Interviewer: The site mixes oily, polar and charged side chains, so a binder must bury the greasy ones without stranding the rest away from water. The target is a putative L-shaped tail fiber protein from a prokaryotic dsDNA virus, and the binder is a nanobody, numbered sequentially along its chain.

Target: MSAGYYHFIIEQGATFRHTLTLKDSAGSLVNLTGYTGAEMDLRKNQDDSSEVLTLTTGNSRITLGGSAGTVILEISATDTASLTVGDGVYDLELTDANSKIYRIMEGTYSVRGNTSR

Starting nanobody: QVQLQESGGGLVQAGGSLRLSCAASGRTSNITIRAWFRQTPGKEREFVAAIVREGGFLLYADSVKGRLTISRGNAKNTVSLQMNVLKPDDTAVYYCAAVSRDGSKRSAYWGQGTQVTVSS

Structure prediction before any mutation:
């Protein structure tokens, strides 16, 4: 049994959008302004060398909210329509100004077929 | 080999507060993430909050920020979820979870869940 601690549902043909708020251990919002990027890789299996889809700040599928501490994940309806129905795994990583990489979330996802097809 | 036990659930009036706790036992040294999820009947399990060992980050779903606060508990290997200004929509079974890593291998562990019911 694959064990993920967070499971995303992606509906084919619908916009996928998920917003997370990051705080430090003292409970203060993390200012993400200095962070140089973020990446979330979707894969069928954890050890696969090829991603099903990559979300990055560079491809506008991840938006960092600066002083608000938000991480917005978004996949367009066009892109979700092209995903194959099935399950997979993901990691979400942030890169700070010193190039240190933090894995802040991981888990599984399911792509569900749309009912209008 | 991690066991998780939630406590602190119950019935509370709207506007009230509850504090949930989750104690971890077993091989806890490899735990990289401690988290809370919730589930209402007929819906998918929803992420609530997490403590991330790497970097010390706290992560919150946007729908709960400002009202629900994850923290380390007073007892060793315990995390807590402080729930304030509760609404009927917060009614759910709350699960704690832990992720451990051993090299490239990941294992997820879940508690049995504790019911939170917000009335009126």
């Amino acid at each position: 049994m694959s064990a993920g601690y967070y499971h995303f549902i992606i509906e084919q043909g619908a916009t996928f959008r998920h917003t997370l708020t990051l705080k430090d251990s003292a409970g203060s919002l993390v200012n993400l302004t200095g962070y140089t990027g973020a990446e979330m890789d979707l894969r069928k299996n954890q050890d696969d060398s090829s991603e099903v889809l990559t979300l990055t700040t560079g491809n506008s599928r991840i938006t960092l909210g600066g002083s608000a501490g938000t991480v917005i994940l978004e996949i367009s309806a066009t892109d979700t329509a092209s995903l194959t129905v099935g399950d997979g795994v993901y990691d979400l990583e942030l890169t700070d100004a010193n190039s240190k990489i933090y894995r802040i979330m991981e888990g599984t996802y399911s792509v569900r077929g749309n009912t209008s097809r | 080999q991690v066991q998780l036990q939630e406590s602190g659930g119950g019935l509370v009036q709207a506007g009230g507060s509850l504090r949930l706790s989750c104690a971890a036992s077993g091989r806890t040294s490899n735990i990289t993430i401690r988290a809370w999820f919730r589930q209402t009947p007929g819906k998918e399990r929803e992420f609530v909050a997490a403590i991330v060992r790497e970097g010390g980050f706290l992560l919150y779903a946007d729908s709960v920020k400002g009202r629900l606060t994850i923290s380390r508990g007073n007892a060793k290997n315990t995390v807590s979820l402080q729930m304030n200004v509760l609404k009927p929509d917060d009614t759910a079974v709350y699960y704690c979870a832990a992720v451990s890593r051993d090299g490239s291998k990941r294992s997820a562990y879940w508690g049995q869940g504790t019911q939170v019911t917000v009335s009126s």

Designer: No experiment stands behind these structures or outcomes; all are predictions. The starting nanobody, our first baseline, has no reliable modelled pose.

Interviewer: The first round changes leucine 58 to tyrosine, in CDR2. Is predicted binding tighter or looser?

Designer: Tighter, and it becomes the baseline. A pose emerges in which Tyr58 lies against the target's Lys23, Asp24 and Ser25, making a backbone-to-backbone hydrogen bond with Lys23. Leucine has the same backbone, so the ring's broad surface may be what settles it there.

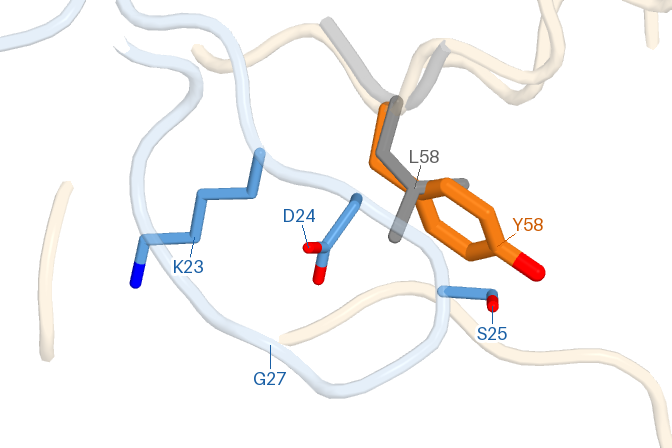
Leucine 58 to tyrosine, with the old side chain gray, the new one orange, and target Lys23, Asp24 and Ser25 blue. Each close-up shows one of several predicted models, with close polar atoms joined by dashes; the text counts only contacts that most of the models share.

Interviewer: Is serine 107 to isoleucine, in CDR3, expected to bind worse?

Designer: Yes, worse. Neither residue holds a steady contact with the target. Elsewhere, binder Ile33 gains contact with target Glu106, and binder Glu54 bonds to the backbone of target Arg103, so the contacts leave the decline unexplained.

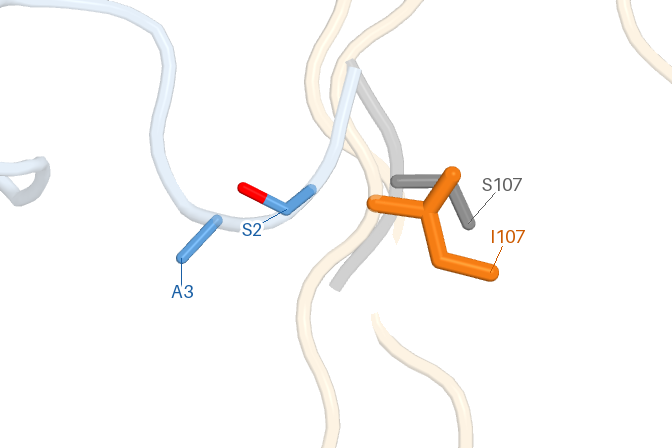
Serine 107 to isoleucine, with target Ser2 and Ala3.

Interviewer: What does glutamate 54 to serine, in CDR2, do to predicted affinity?

Designer: It decreases. Glu54 rests against the target's Tyr102, whereas serine only grazes Ile101, Tyr102 and Arg103. Losing both reach and a negative charge near that arginine may be the cost.

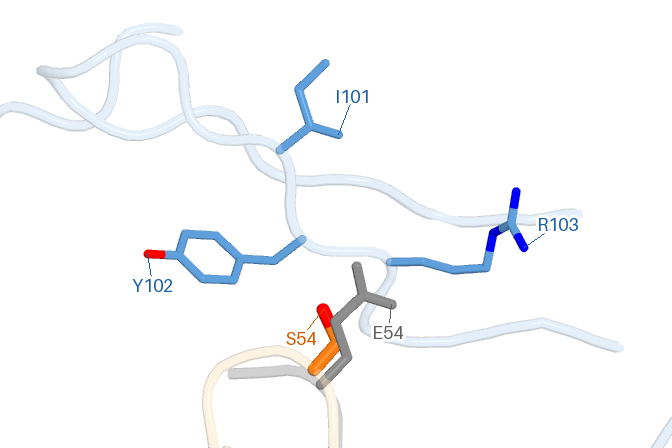
Glutamate 54 to serine, with target Ile101, Tyr102 and Arg103.

Interviewer: Take tyrosine 58 to asparagine with arginine 106 to histidine, in CDR3. Tighter or looser in the model?

Designer: Far looser, with no dependable pose. The pair removes the ring lying along target Lys23 to Ser25 and the salt bridge from binder Arg106 to target Glu106. Histidine is shorter and mostly neutral, but either substitution could be responsible.

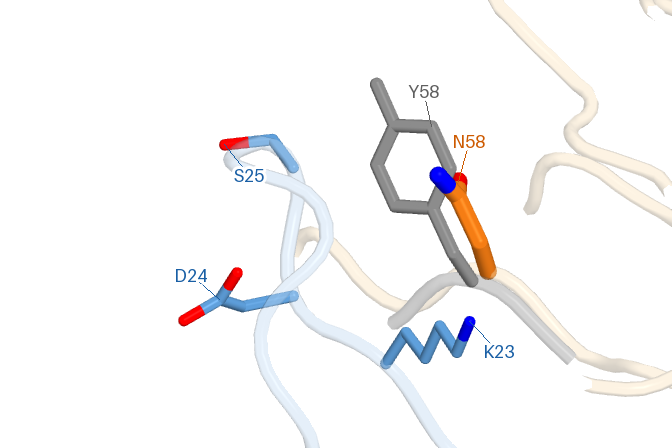
Tyrosine 58 to asparagine, with target Lys23, Asp24 and Ser25.

Interviewer: Should we expect leucine 59 to serine, in CDR2, to bind worse?

Designer: Yes, far worse, and the pose becomes uncertain. Leu59 nestles against the target's Leu22 and Ile104. A small hydroxyl-bearing side chain probably cannot cover that oily patch.

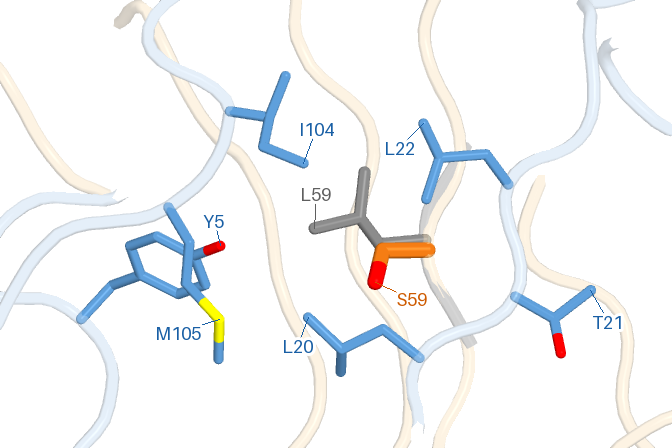
Leucine 59 to serine, overlaid on the earlier pose, with target Leu22 and Ile104.

Interviewer: How does phenylalanine 57 to valine, also in CDR2, affect computed affinity?

Designer: It falls sharply, leaving no reliable pose. Phe57 fits among the target's Leu22, Val30, Tyr102 and Ile104. Valine is hydrophobic too, but presumably too short to span them.

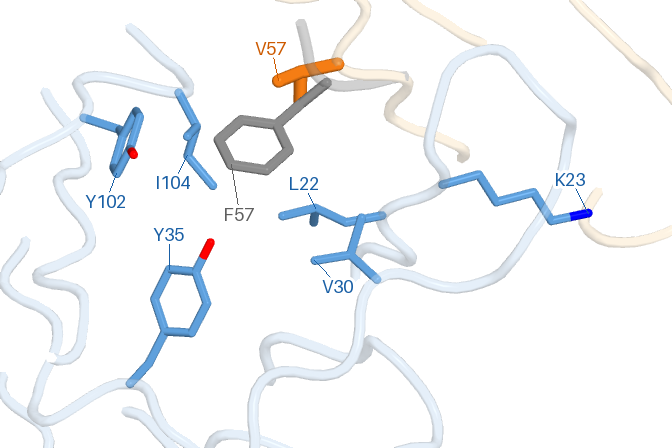
Phenylalanine 57 to valine, overlaid on the earlier pose, with target Leu22, Val30, Tyr102 and Ile104.

Interviewer: And phenylalanine 57 to glutamine: predicted tighter or looser?

Designer: Much looser, again without a settled pose. Glutamine has more reach than valine, but would put a polar amide in the same greasy cluster, likely with little to repay it for leaving water.

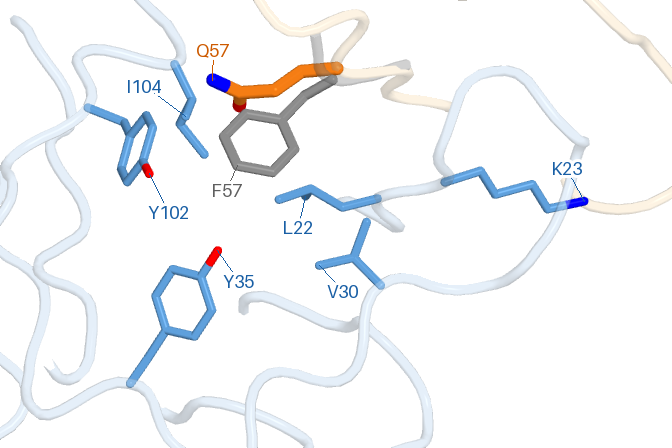
Phenylalanine 57 to glutamine, overlaid on the earlier pose, with target Leu22, Val30, Tyr102 and Ile104.

Interviewer: Does phenylalanine 57 to tyrosine bind worse in the prediction?

Designer: Yes, far worse. The ring survives, yet the pose does not, so the added hydroxyl may be crowded or lack a partner. Together, these substitutions suggest that the spot selects for both shape and nonpolar character.

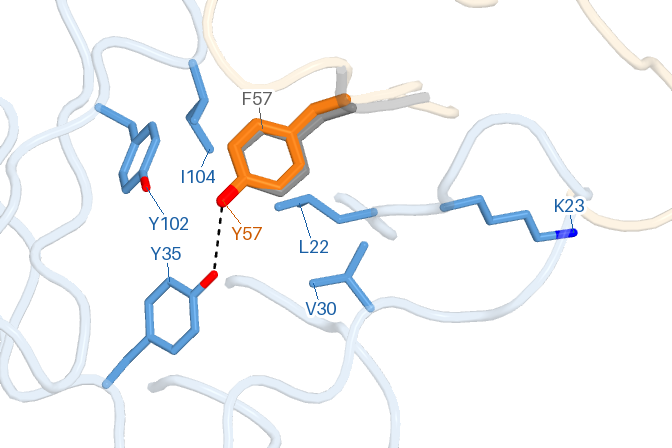
Phenylalanine 57 to tyrosine, with target Leu22, Val30, Tyr102 and Ile104.

Interviewer: Evaluate leucine 59 to isoleucine.

Designer: Predicted affinity increases, and this becomes the baseline. Ile59 keeps the target's Leu22 and Ile104 and adds Leu20, so moving the branch seems to fit the patch better. Binder Ile33 also meets target Glu106, while binder Glu54 trades contact with target Tyr102 for a hydrogen bond to the Arg103 backbone.

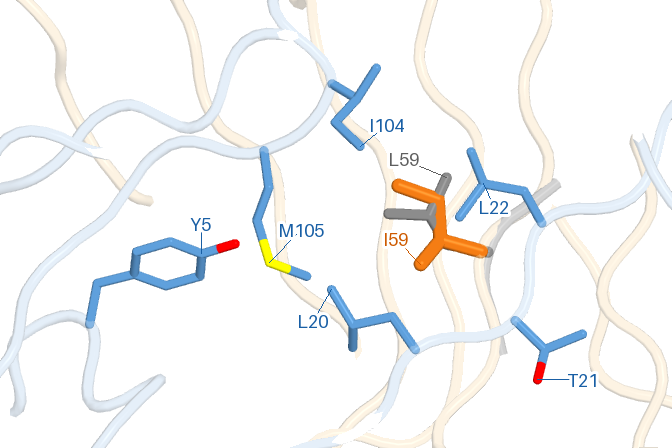
Leucine 59 to isoleucine, with target Leu20, Leu22 and Ile104.

Interviewer: Consider glutamate 54 to tyrosine with glycine 55 to glutamate, both in CDR2. Is modelled binding tighter or looser?

Designer: Far looser, with no trustworthy pose. In the baseline, Glu54 bonds to the backbone of target Arg103, and Gly55 brushes target Tyr102. Losing that bond could matter, as could losing glycine's flexibility; the pair cannot tell us which.

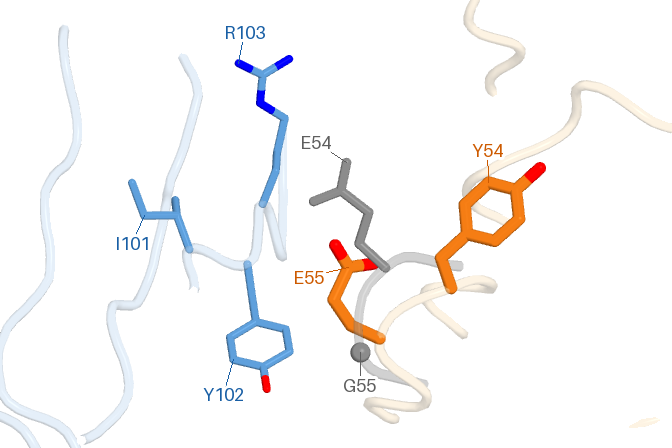
Glutamate 54 to tyrosine and glycine 55 to glutamate, with target Ile101, Tyr102 and Arg103.

Interviewer: Is tyrosine 58 to tryptophan, with isoleucine 59 to valine, predicted to bind worse?

Designer: Yes, far worse. Trp58 preserves tyrosine's backbone bond and its contacts with target Lys23 to Ser25. Val59 still touches target Leu20 and Leu22 but loses Ile104. That gap is a plausible cause, though tryptophan's bulk cannot be excluded.

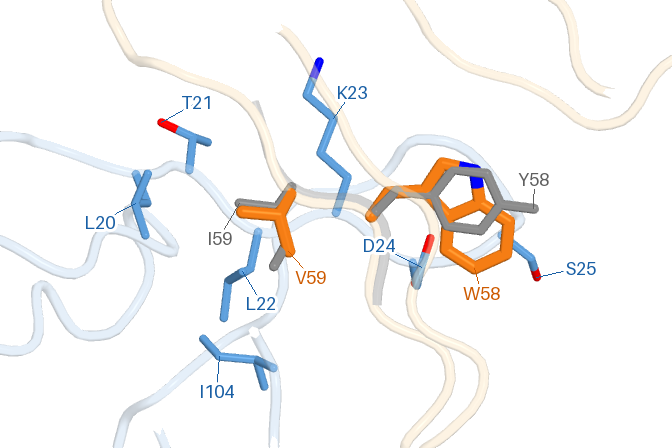
Tyrosine 58 to tryptophan and isoleucine 59 to valine, with target Leu20, Leu22, Lys23 and Ile104.

Interviewer: What is the computed effect of alanine 50 to glutamate, in CDR2?

Designer: Affinity drops steeply, and no convincing pose remains. Ala50 makes no steady contact, but it sits near the target's Met105. I infer that there is little room for a larger, charged group.

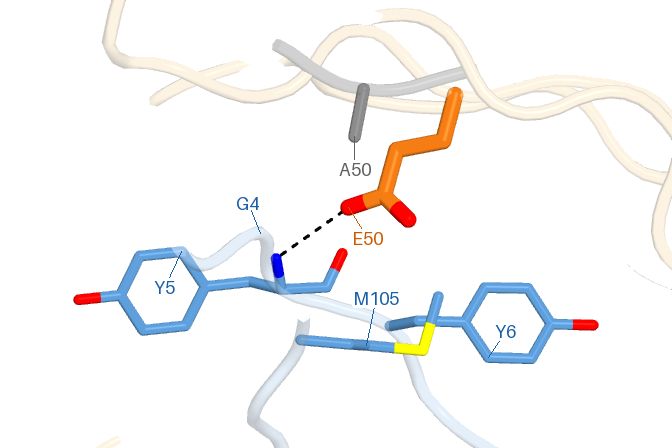
Alanine 50 to glutamate, with target Tyr5, Tyr6 and Met105.

Interviewer: With valine 99 to arginine, in CDR3, is the expected binding tighter or looser?

Designer: Much looser, and the pose is no longer reliable. Val99 leans on the target's Tyr5. Although target Glu106 is nearby, a long, charged side chain may simply not fit where compact valine does.

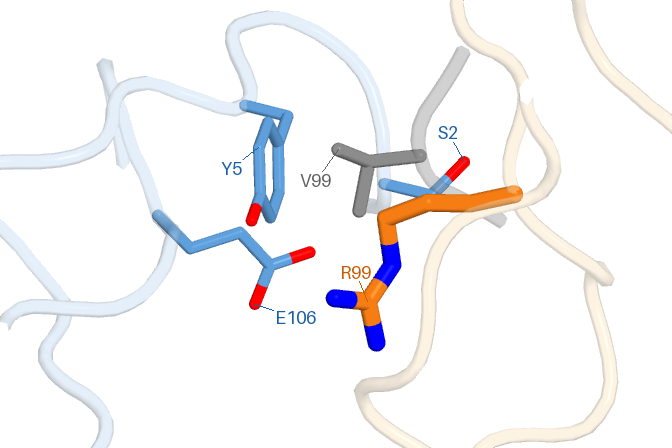
Valine 99 to arginine, with target Tyr5 and Glu106.

Interviewer: Would glutamate 54 to leucine, with arginine 106 to alanine, bind worse in the model?

Designer: Yes, worse. Leu54 loses the hydrogen bond to target Arg103. Ala106 gives up arginine's salt bridge to target Glu106 and its bond to the backbone of target Tyr90. Both new side chains merely skim the surface, and binder Ile33 loses target Glu106 too. The missing polar links probably matter, but their shares are unknown.

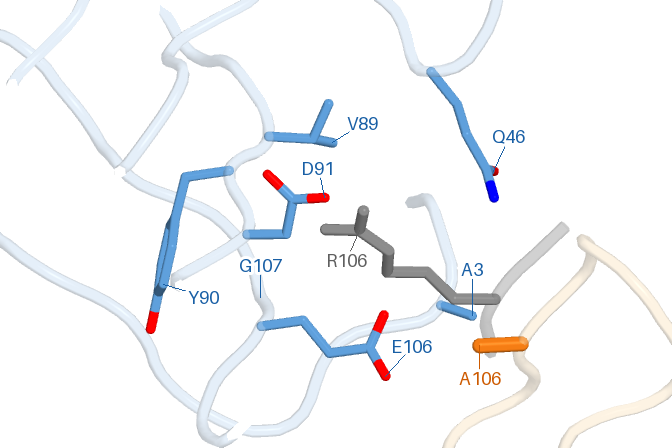
Arginine 106 to alanine, with target Gln46, Tyr90 and Glu106.

Interviewer: Assess alanine 35 to lysine, in CDR1, with glutamate 54 to aspartate.

Designer: Predicted affinity increases, and both are carried forward. Ala35 has no steady contact, whereas Lys35 lies along the target's Met105 and hydrogen-bonds to His7, Tyr90 and the Glu106 backbone. Asp54 keeps the bond to target Arg103 and adds contact with Tyr102. Elsewhere, binder Thr32 bonds to target Glu106 and binder Ile59 reaches target Met105, while binder Phe37 and Val99 leave target Tyr5. Lysine's greasy stem and polar tip seem well suited here, but neither substitution is isolated.

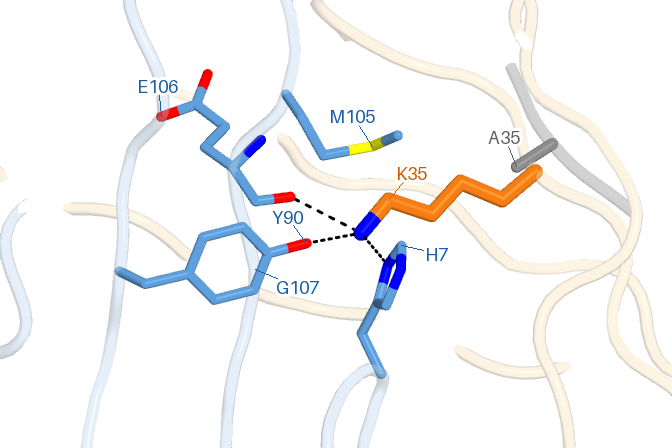
Alanine 35 to lysine, with target His7, Tyr90, Met105 and Glu106.

Interviewer: Is lysine 105 to arginine, in CDR3, predicted tighter or looser?

Designer: Neither; it about matches the baseline, which stays. Lysine grazes the target's Gln46, and arginine grazes Gln46 and Asp47. Keeping the charge at such a marginal contact apparently changes little.

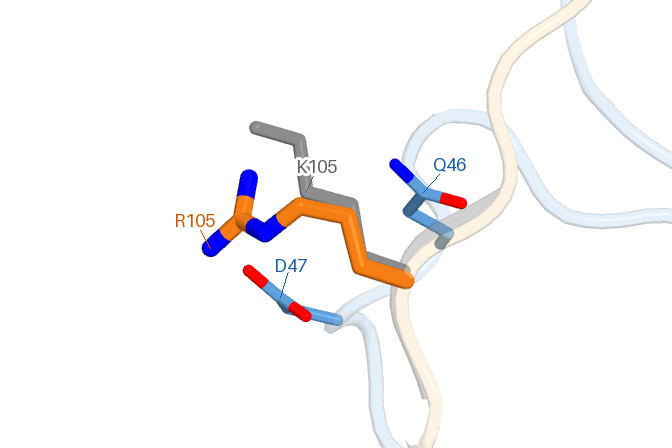
Lysine 105 to arginine, with target Gln46 and Asp47.

Interviewer: Is isoleucine 33 to leucine, in CDR1, with alanine 108 to glutamate, in CDR3, expected to bind worse?

Designer: No, better, and this becomes the baseline. Leu33 touches the target's Met105 and Glu106, as isoleucine does. Glu108, like alanine, only brushes target Thr108, now with Gly107 as well. Binder Thr32 loses its bond to target Glu106, and binder Lys35 its bonds to target His7 and Tyr90. The contacts do not account for the gain.

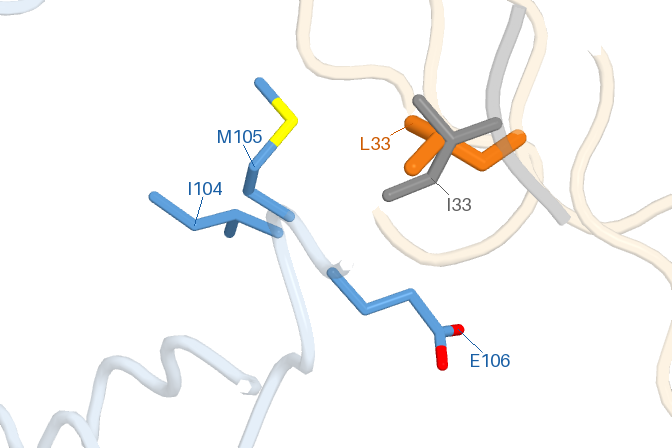
Isoleucine 33 to leucine, with target Ile104, Met105 and Glu106.

Interviewer: How does predicted affinity respond to valine 52 to alanine, in CDR2, with arginine 106 to methionine?

Designer: It decreases greatly, with no secure pose, so the baseline stands. Val52 presses on target Ile104, while Arg106 forms a salt bridge with target Glu106 and a backbone hydrogen bond with target Gln46. Alanine shrinks an oily contact and methionine removes a charge; either or both could be to blame.

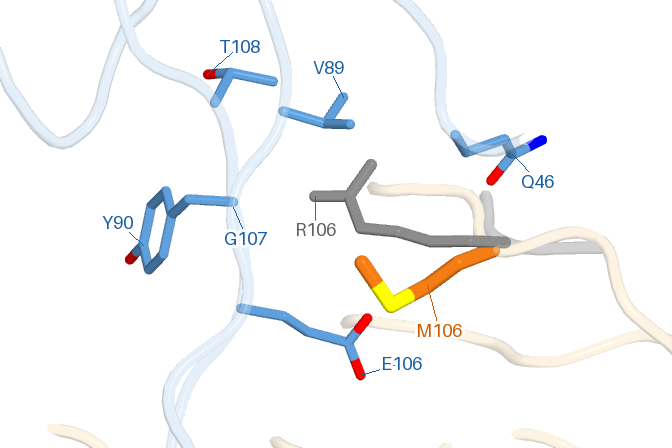
Arginine 106 to methionine, overlaid on the earlier pose, with target Gln46 and Glu106.

Interviewer: Which design comes out best overall?

Designer: The one carrying Leu33, Lys35, Asp54, Tyr58, Ile59 and Glu108. It is predicted to bind far better than the start, with a confidently modelled interface.

Final nanobody: QVQLQESGGGLVQAGGSLRLSCAASGRTSNITLRKWFRQTPGKEREFVAAIVRDGGFYIYADSVKGRLTISRGNAKNTVSLQMNVLKPDDTAVYYCAAVSRDGSKRSEYWGQGTQVTVSS

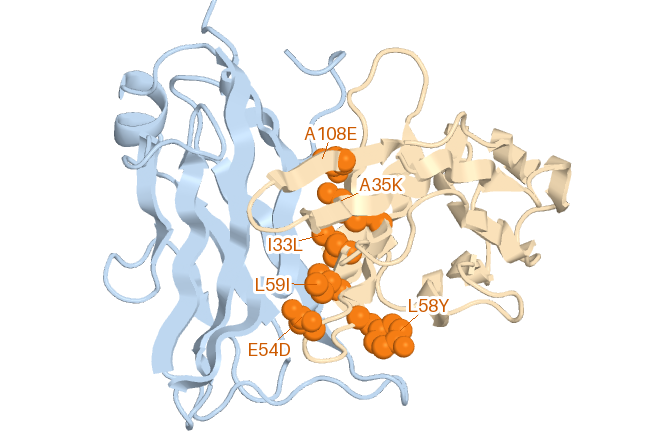
The final complex, target pale blue and binder pale orange, with side chains that differ from the start as orange spheres.

Interviewer: What does this target want from a binder?

Designer: The predictions favor close-fitting nonpolar side chains from CDR2: Phe57 among the target's Leu22, Val30, Tyr102 and Ile104; Ile59 across target Leu20, Leu22, Ile104 and Met105; and Val52 against target Ile104. Alongside, binder Tyr58, Tyr60 and Asp62 pair their backbones with target Lys23, Thr21 and Thr19, with tyrosine the favored side chain at 58.

Around target Glu106, they favor positive partners: binder Arg101 and Arg106 form salt bridges, and Lys35 bonds to its backbone, though none of these is changed alone. The framework contributes too, with binder Phe47 on target His7, Leu20 and Met105, and binder Glu44 paired with target Arg112. Every baseline keeps an acid at binder position 54, although that residue makes no firm contact in the final model.

On the binder, the predictions argue against shrinking the side chains at 57 or 59 or making them polar, even by a hydroxyl, and against putting large, charged residues at 50 or 99.